The antibody covered a surface of strands and adjoining loops, plus a small piece of helix, on the molybdopterin synthase sulfur carrier subunit from Paracoccaceae. This surface mixed acidic and other polar side chains with aromatic and aliphatic ones. All structures and binding effects described here came from computation rather than measurement.

Target sequence: MVEINLWSGLRRLAGDQVVIPVTGSTVRAILDALVAAHPALAPVIKAGVSVSVNGEIVTDLNAPVAETDEVYLIQRIKGG

Starting antibody Fv: VH: QVQLQQSGAELVKPGASVKLSCKASGYTSTGHSWYWVKQRPGQGLEWIGEIRTKSGKLNFNEKFKSKATLTVDKSSSTAYMQLSSLTSEDSAVYYCTRHALPDYWGQGTLVTVSA VL: DIQMTQSPASLSVSVGETVTITCRASENIGLNLAWYQQKQGKSPQLLVYAADFLADGVPSRFSGSGSGTQYSLKINSLQSEDFGSYYCQHSHRGTRTFGGGTKLEIK

Folding the sequences together gives this model.
């Protein structure tokens, strides 16, 4: 499974979990699986999150993701 | 209470090799990389390279690719860096780090290369 | 390799002042930039990642900004605990390079 690491501001929407394991092989698939497990994240993800894979921001939802990748989900705050 | 405990200071002769260790405790995530960083006295930080715990995949700063060998022992949560063919330019503090949120850094290991 | 040019190399300032440190990459790094603080005698600590996200526990007087090849770290109302060295680092294309660092000293 891919381990998705949550930025601290997102953890309250996922039962205070720091890391959420999901199944998927693309950025889109792992975000869909995350929302399925934690529906409270759906509005934040739809509003636009930043996804980091192995230390690099990835904007292509079709980008491949391996189970060995380091994946971080972070929320961008407007006005910053 | 996550801690990265690095091995003790090393005093070595030119041409020798040294193997540094970095042991993680209080944090057991298997998906994070181990990073190594060099800092010469009074100078800035240099990224040496990384090893990913799960895959063993390596990425290096080209400058260090032939100097450093990175390994990991998953069962002991310990990463190793071997520095070969030591010269005075290798005298520095070496840090290990695991870039998570928050990040965790070891205390550093001083390596002194002296004839 | 991607080169990182950080400026200034050193800065002498007083508590309460506002400081800006800049970092320029030799090519577009797509917001893949972090800022680290190193207090004297201590290990580095992450301040900012992905150009403008504060790490947990970092005071709001710190902020990151920038895009493309140019990035900045700003410290508003500098505090005595903020003195030390600051480094940018890119994380683009599978490698990482630190900037040369900025030493922030008490005036």
């Amino acid at each position: 499974m891919v381990e998705i690491n949550l930025w601290s501001g997102l953890r309250r929407l996922a039962g205070d979990q720091v890391v959420i394991p999901v199944t998927g092989s693309t950025v889109r698939a792992i975000l869909d699986a995350l929302v399925a497990a934690h529906p409270a994240l759906a509005p934040v993800i739809k509003a636009g999150v930043s996804v980091s894979v192995n230390g690099e921001i990835v904007t292509d939802l079709n980008a491949p993701v391996a189970e060995t990748d380091e994946v971080y989900l972070i929320q961008r705050i407007k006005g910053g | 209470q996550v801690q990265l405990q690095q091995s003790g200071a090393e005093l070595v002769k030119p041409g020798a090799s040294v193997k540094l260790s970095c042991k993680a405790s209080g944090y057991t995530s298997t998906g994070h990389s181990w990073y190594w960083v060099k800092q010469r006295p009074g100078q800035g930080l240099e990224w040496i390279g990384e090893i990913r715990t799960k895959s063993g995949k390596l990425n290096f700063n080209e400058k260090f690719k032939s100097k450093a060998t990175l390994t990991v022992d998953k069962s002991s949560s310990t990463a190793y860096m071997q520095l070969s063919s030591l010269t005075s330019e290798d005298s520095a503090v070496y840090y290990c780090t695991r870039h998570a949120l928050p990040d965790y850094w070891g205390q550093g290991t001083l390596v002194t290369v002296s004839a | 390799d991607i080169q990182m040019t950080q400026s200034p190399a050193s800065l002498s300032v007083s508590v309460g002042e506002t400081v800006t440190i800049t970092c320029r990459a030799s090519e577009n790094i797509g917001l893949n930039l972090a800022w680290y603080q190193q207090k004297q005698g201590k290990s580095p600590q992450l301040l900012v990642y992905a150009a403008d996200f504060l790490a947990d526990g970092v005071p709001s007087r710190f902020s990151g900004s920038g895009s493309g090849t140019q990035y900045s770290l700003k410290i508003n109302s500098l505090q005595s605990e903020d003195f030390g060295s600051y480094y940018c680092q890119h994380s683009h294309r599978g490698t990482r390079t630190f900037g040369g660092g900025t030493k922030l000293e008490i005036k």

Numbering is sequential along each chain and follows no antibody scheme. Binder residues carry the label VH or VL, and unlabelled residues belong to the target.

At the start, VH His32 and VH Ser33 met the target's Glu70, while CDR-H3 lay against Tyr72. VL CDR-L1 and CDR-L3 hydrogen-bonded to the loop from Gly55 to Ile57, and VL Tyr49 and VL Phe53 covered Ile74. Each variant was built on the best design so far and compared with it.

The first variant, VL Asp52Arg, left the modelled interaction about the same and was not kept. In CDR-L2, the aspartate had formed a salt bridge with Arg76, whereas arginine only grazed Lys78. VH Leu101 also gained contact with Ile74. The salt bridge therefore seemed dispensable in this setting.

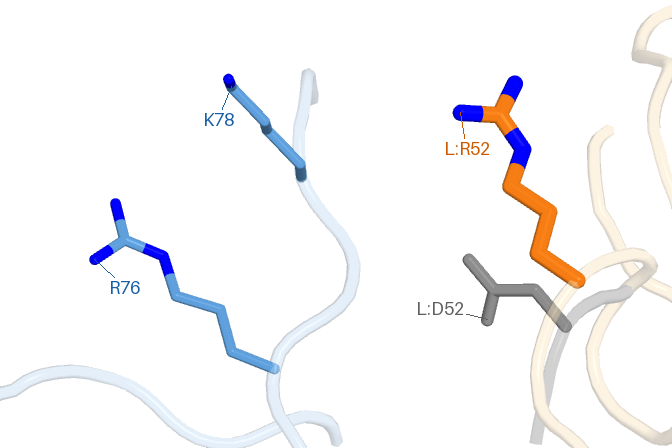
VL Asp52Arg near Arg76 and Lys78, with the old side chain gray, the new one orange and target residues blue. Each close-up shows one of several predicted models, with close polar atoms joined by dashes; some don't hold up in repeat predictions, and the text doesn't count them.

With VL Asn32Ser, the modelled interaction got stronger, and the swap was carried forward. Serine kept this CDR-L1 position's hydrogen bond to the Ile57 backbone but gave up the contact with Glu56. Elsewhere, VH Arg52 bonded to Asn54, VH Leu101 reached Trp7, and VL Tyr49 reached the target's Ser52. A shorter side chain may have let the antibody settle closer.

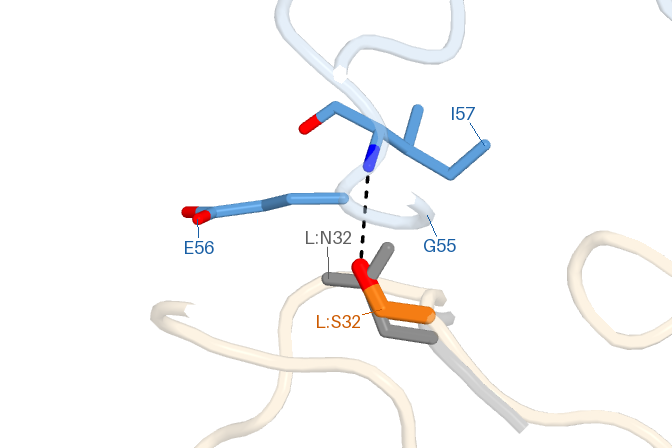
VL Asn32Ser beside the target's Gly55, Glu56 and Ile57.

VH Ala100Ser and VH Pro102Leu, made together in CDR-H3, were favored by the calculation, and both were kept. Alanine had rested on Tyr72. Serine instead lay against Asn54 and Glu70, hydrogen-bonding to Glu70 through both backbone and side chain. A hydroxyl suits a carboxylate, but removing proline could also have relaxed the loop, although VH position 102 made no lasting contact before or after. Neither swap could be credited alone.

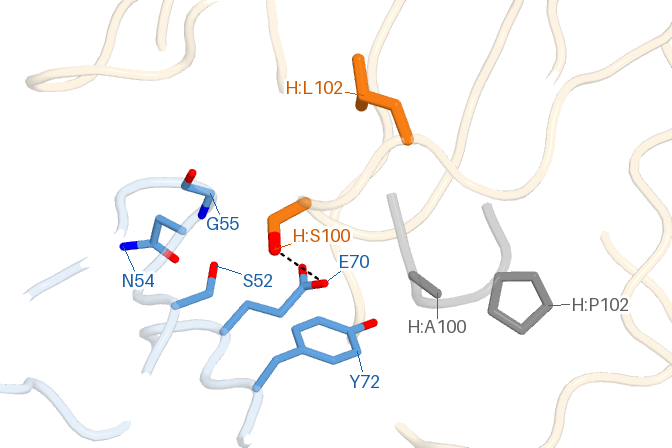
VH Ala100Ser and VH Pro102Leu near the target's Asn54, Glu70 and Tyr72, with the old binder laid onto the new pose.

Pairing VL Ala50Glu with VL Leu54Arg made the modelled interaction much weaker, so both were dropped. Glutamate retained alanine's contact with Ile57 and added a hydrogen bond to the target's Ser50 and a salt bridge to Arg76. VL position 54 stayed off the target. However, VL Phe53 lost Trp7 and Ile74, suggesting that the new polar bonds did not repay the lost hydrophobic packing.

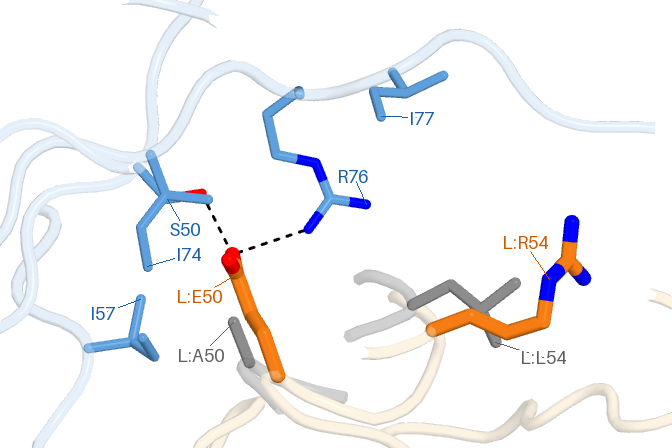
VL Ala50Glu and VL Leu54Arg with the target's Ser50, Ile57, Ile74 and Arg76.

The calculation was essentially indifferent to VH Ser55Phe, which was set aside. The CDR-H2 serine had only brushed Thr68, while the ring lay against Glu67 and Thr68, and VL Arg96 gained a bond to the Asn54 backbone. Covering a polar loop with a hydrophobic ring probably offered little net benefit.

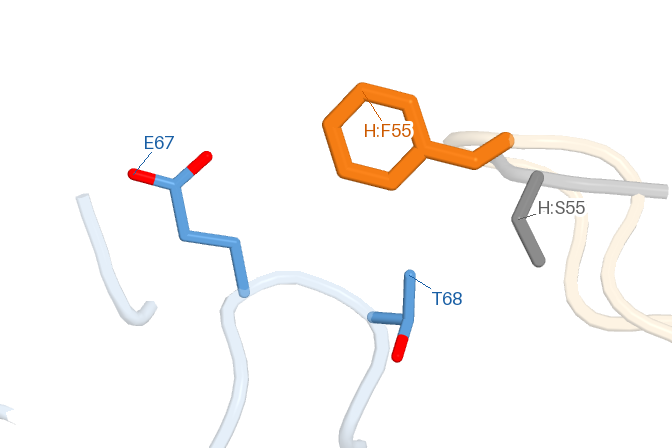
VH Ser55Phe next to the target's Glu67 and Thr68.

VH Leu101Asp was strongly disfavored by the calculation, and leucine stayed. It had packed against Tyr72, which aspartate hardly reached. VH His32 and VH Ser33 also lost contacts with Glu70, and VH Ser100 lost Asn54. A short, charged side chain was presumably a poor partner for the aromatic surface, unsettling its neighbors as well.

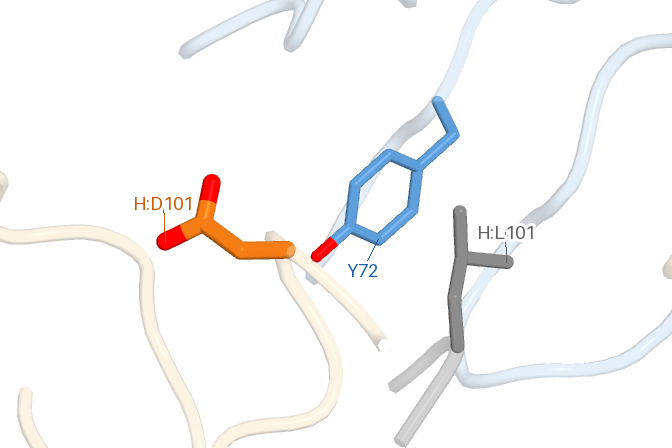
VH Leu101Asp beside the target's Tyr72, with the old binder superimposed on the new pose.

Combining VH Leu101Tyr with VL Asp52Arg gave a much weaker modelled interaction, and neither was kept. Tyrosine reached beyond Tyr72 to Trp7, Ile74 and the target's Ser52, to which it hydrogen-bonded. The arginine touched Ile77, where aspartate had no stable contact in this design, and VL Phe53 lost Trp7. Since the arginine swap had been neutral earlier, crowding by tyrosine was the likelier cause, though it was not isolated.

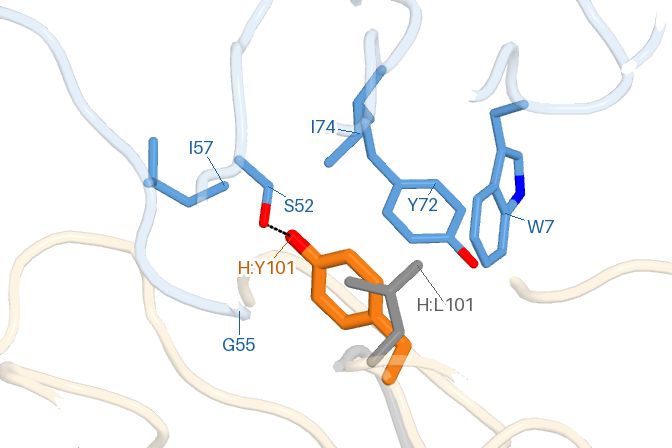
VH Leu101Tyr among the target's Trp7, Ser52, Tyr72 and Ile74.

The modelled interaction got weaker with VL Asp52Tyr, which was discarded. The ring found Ile77 where aspartate had no steady partner, and VL Tyr49 gained a hydrogen bond to Trp7. Meanwhile, VL Phe53 lost Trp7 and VH Arg52 lost a salt bridge to Asp69. These indirect losses may have outweighed the gains.

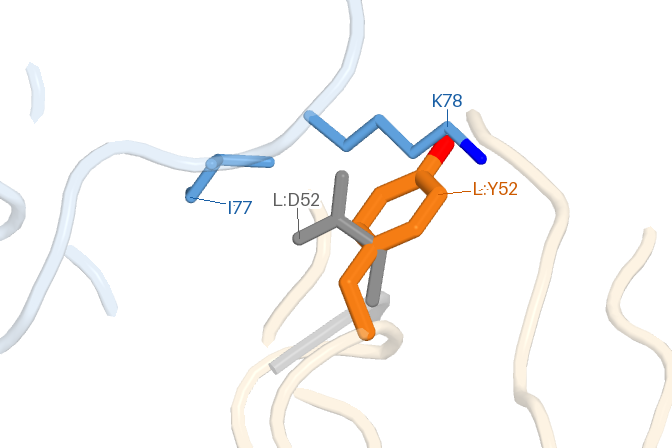
VL Asp52Tyr near the target's Ile77 and Lys78.

A variant carrying VL Ser32Tyr and VL Leu54Val was heavily disfavored by the calculation and went no further. The complex could not be placed reliably, so there were no new contacts to interpret. Tyrosine may have been too large for the spot where serine bonded to the Ile57 backbone, but that remained a guess.

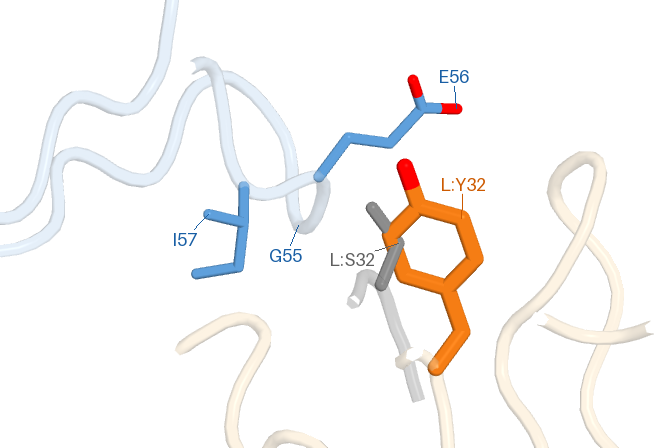
VL Ser32Tyr with the target's Gly55, Glu56 and Ile57.

When VL Tyr49Phe accompanied VL Leu54Val, the modelled interaction got stronger, and both entered the best design so far. The framework tyrosine had touched Ile74, and phenylalanine covered both Ile74 and Trp7. Valine, like leucine, stayed off the target. VH Gly31 also gained a backbone bond to Glu3, and VL Arg96 bonded to the Asn54 backbone. Shedding the hydroxyl plausibly suited the hydrophobic patch, although valine may have helped indirectly. Its tolerance here pointed to tyrosine as the problem in the previous variant.

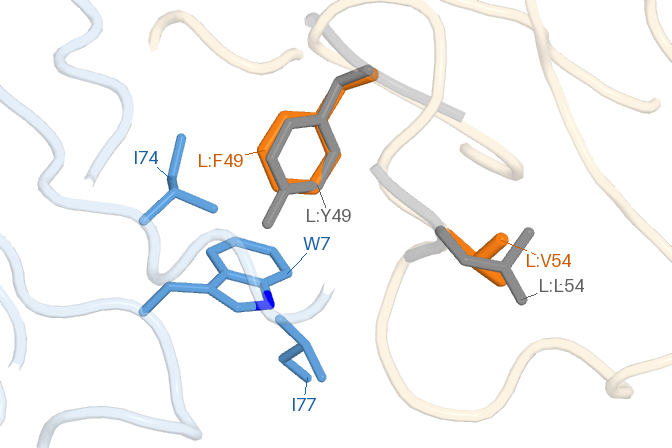
VL Tyr49Phe and VL Leu54Val with the target's Trp7, Ile74 and Ile77.

The calculation disfavored VH Ser55Ala with VL Ser91Lys, and the pair was dropped. Alanine touched Thr68 just as serine had. In CDR-L3, lysine traded serine's hydrogen bond to the Gly55 backbone for one to the Asn54 backbone and stretched along Asn54, Gly55 and Glu56. Bonds from VL His92 to Glu56, VL Arg96 to Asn54 and VH Gly31 to Glu3 disappeared. The long side chain may have displaced existing partners of this loop.

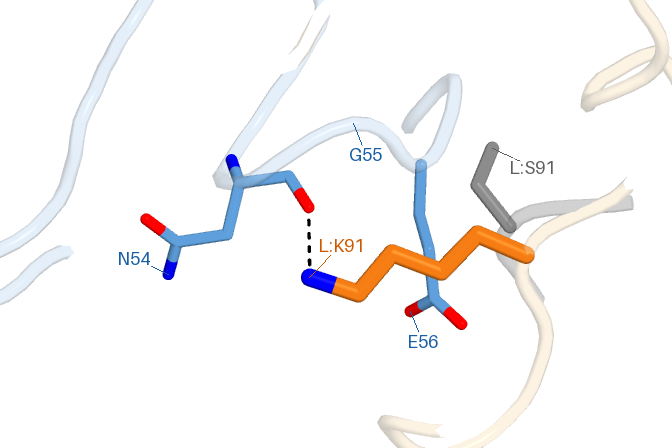
VL Ser91Lys alongside the target's Asn54, Gly55 and Glu56.

VH Ser33Thr plus VL Ser91Ile made little difference to the modelled interaction and was not adopted. Threonine preserved the backbone bond to Glu70. Isoleucine lay against Gly55 and Glu56 but lacked serine's hydrogen bond. New bonds from VH Arg52 to Thr68 and VL Gly94 to Glu56 perhaps offset those lost from VH Ser29 to Glu3 and VL His92 to Glu56.

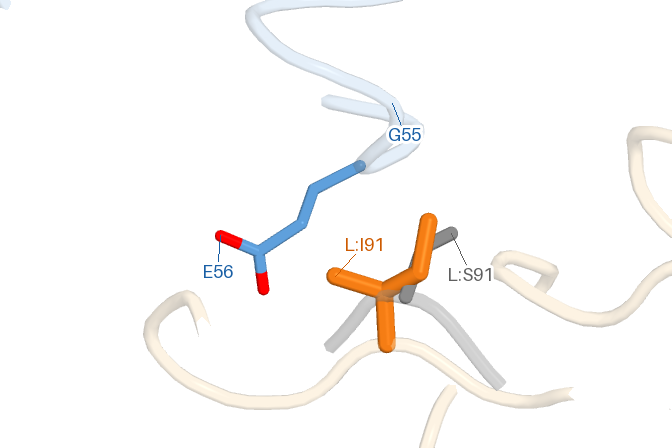
VL Ser91Ile beside the target's Gly55 and Glu56.

Restoring two starting residues through VL Ser32Asn and VL Phe49Tyr made the modelled interaction much weaker, so serine and phenylalanine remained. Both positions kept their target partners, and the direct contacts did not explain the drop. Packing was lost elsewhere, between VH Ser100 and Glu70, VL Leu31 and Ile57, and VL Ser91 and Gly55. Slightly larger side chains may have loosened the surrounding fit.

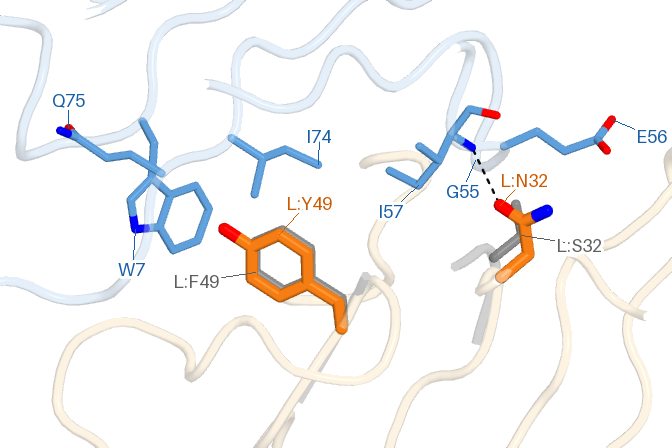
VL Ser32Asn and VL Phe49Tyr with the target's Trp7, Glu56, Ile57 and Ile74.

VL Asp52Tyr, tried on the updated design, was disfavored by the calculation and left out. Here aspartate had a salt bridge to Arg76, while tyrosine merely skimmed Gly80. VL Phe53 gained Arg76 but lost Trp7, and hydrogen bonds from VL Ala50 to Arg76 and VL Asp56 to Trp7 broke. Both tests of this swap separated VL Phe53 from Trp7, making that a more consistent explanation than the salt bridge.

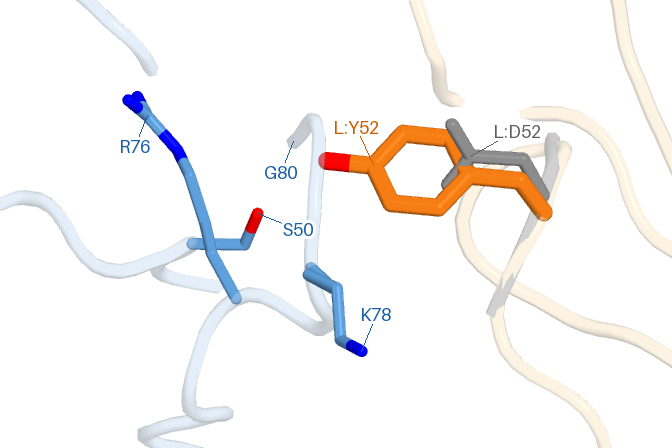
VL Asp52Tyr near the target's Ser50, Arg76, Lys78 and Gly80.

With VH Leu101Tyr and VL Ser32Lys, the modelled interaction became far weaker, and both were rejected. Tyrosine kept Tyr72 but exchanged Trp7 for the target's Ser52 and Gly55. Lysine formed a salt bridge with Glu56 and lacked serine's bond to the Ile57 backbone. The whole antibody shifted, separating VH Ser33 from Glu70 and VH Ser100 from Asn54. Added bulk at either position could have forced the move.

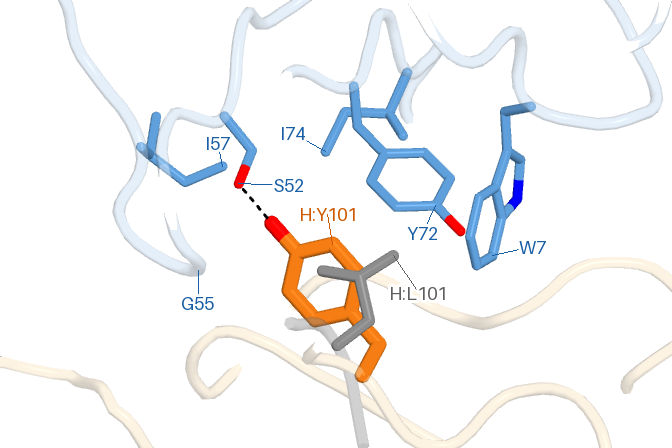
VH Leu101Tyr with the target's Trp7, Ser52, Gly55 and Tyr72.

VH Arg52Lys together with VH Ser100His was strongly disfavored by the calculation and was not kept. Lysine retained arginine's hydrogen bond to Asn54 but not its packing against Asn54 and Thr68. Histidine lay on Tyr72, abandoning serine's bonds to Glu70. VH His99, VL His92 and VL Arg96 lost hydrogen bonds too. The polar network apparently depended on side-chain shape, though the two swaps could not be separated.

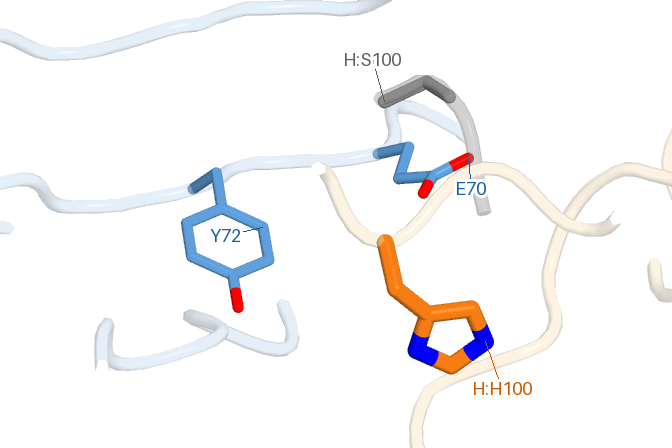
VH Ser100His near the target's Glu70 and Tyr72, with the old binder laid onto the new pose.

The best design overall carried VH Ala100Ser, VH Pro102Leu, VL Asn32Ser, VL Tyr49Phe and VL Leu54Val. Its modelled interaction was much stronger than that of the starting antibody, and its interface was predicted with confidence.

Final antibody Fv: VH: QVQLQQSGAELVKPGASVKLSCKASGYTSTGHSWYWVKQRPGQGLEWIGEIRTKSGKLNFNEKFKSKATLTVDKSSSTAYMQLSSLTSEDSAVYYCTRHSLLDYWGQGTLVTVSA VL: DIQMTQSPASLSVSVGETVTITCRASENIGLSLAWYQQKQGKSPQLLVFAADFVADGVPSRFSGSGSGTQYSLKINSLQSEDFGSYYCQHSHRGTRTFGGGTKLEIK

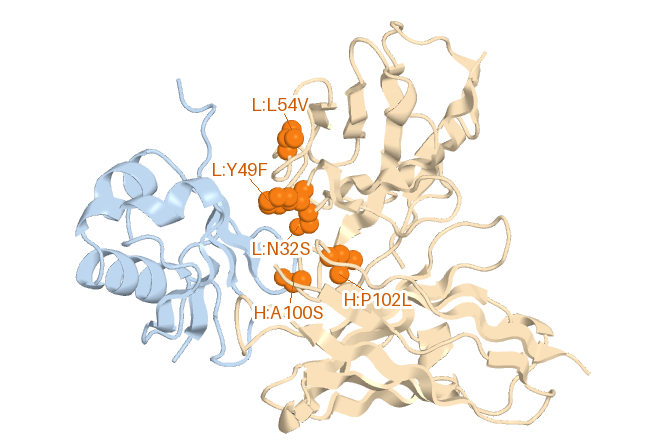
The whole final complex, with the target pale blue, the binder pale orange and side chains that differ from the start as orange spheres.

Against this target, the predictions favored small hydrogen-bonding side chains at the polar loops: VL Ser32 at the Ile57 backbone and VH Ser100, introduced alongside VH Leu102, at Glu70. Around them, VH His32 and VH Ser33 held Glu70, VH Arg52 held Asn54, and CDR-L3 bonded along Asn54 to Glu56. On the patch formed by Trp7, Tyr72 and Ile74, they favored hydrophobic side chains without polar tips, namely VH Leu101, VL Phe49 and VL Phe53.

The calculation disfavored aspartate at VH 101 and tyrosine at VL 52. It also disfavored paired swaps that put larger residues at VL 32, VL 50, VH 100 or VH 101, or lysine at VL 91. Extra contacts and salt bridges were an unreliable guide, and every variant that pulled VL Phe53 off Trp7 or broke contacts with Glu70 had a weaker predicted interaction.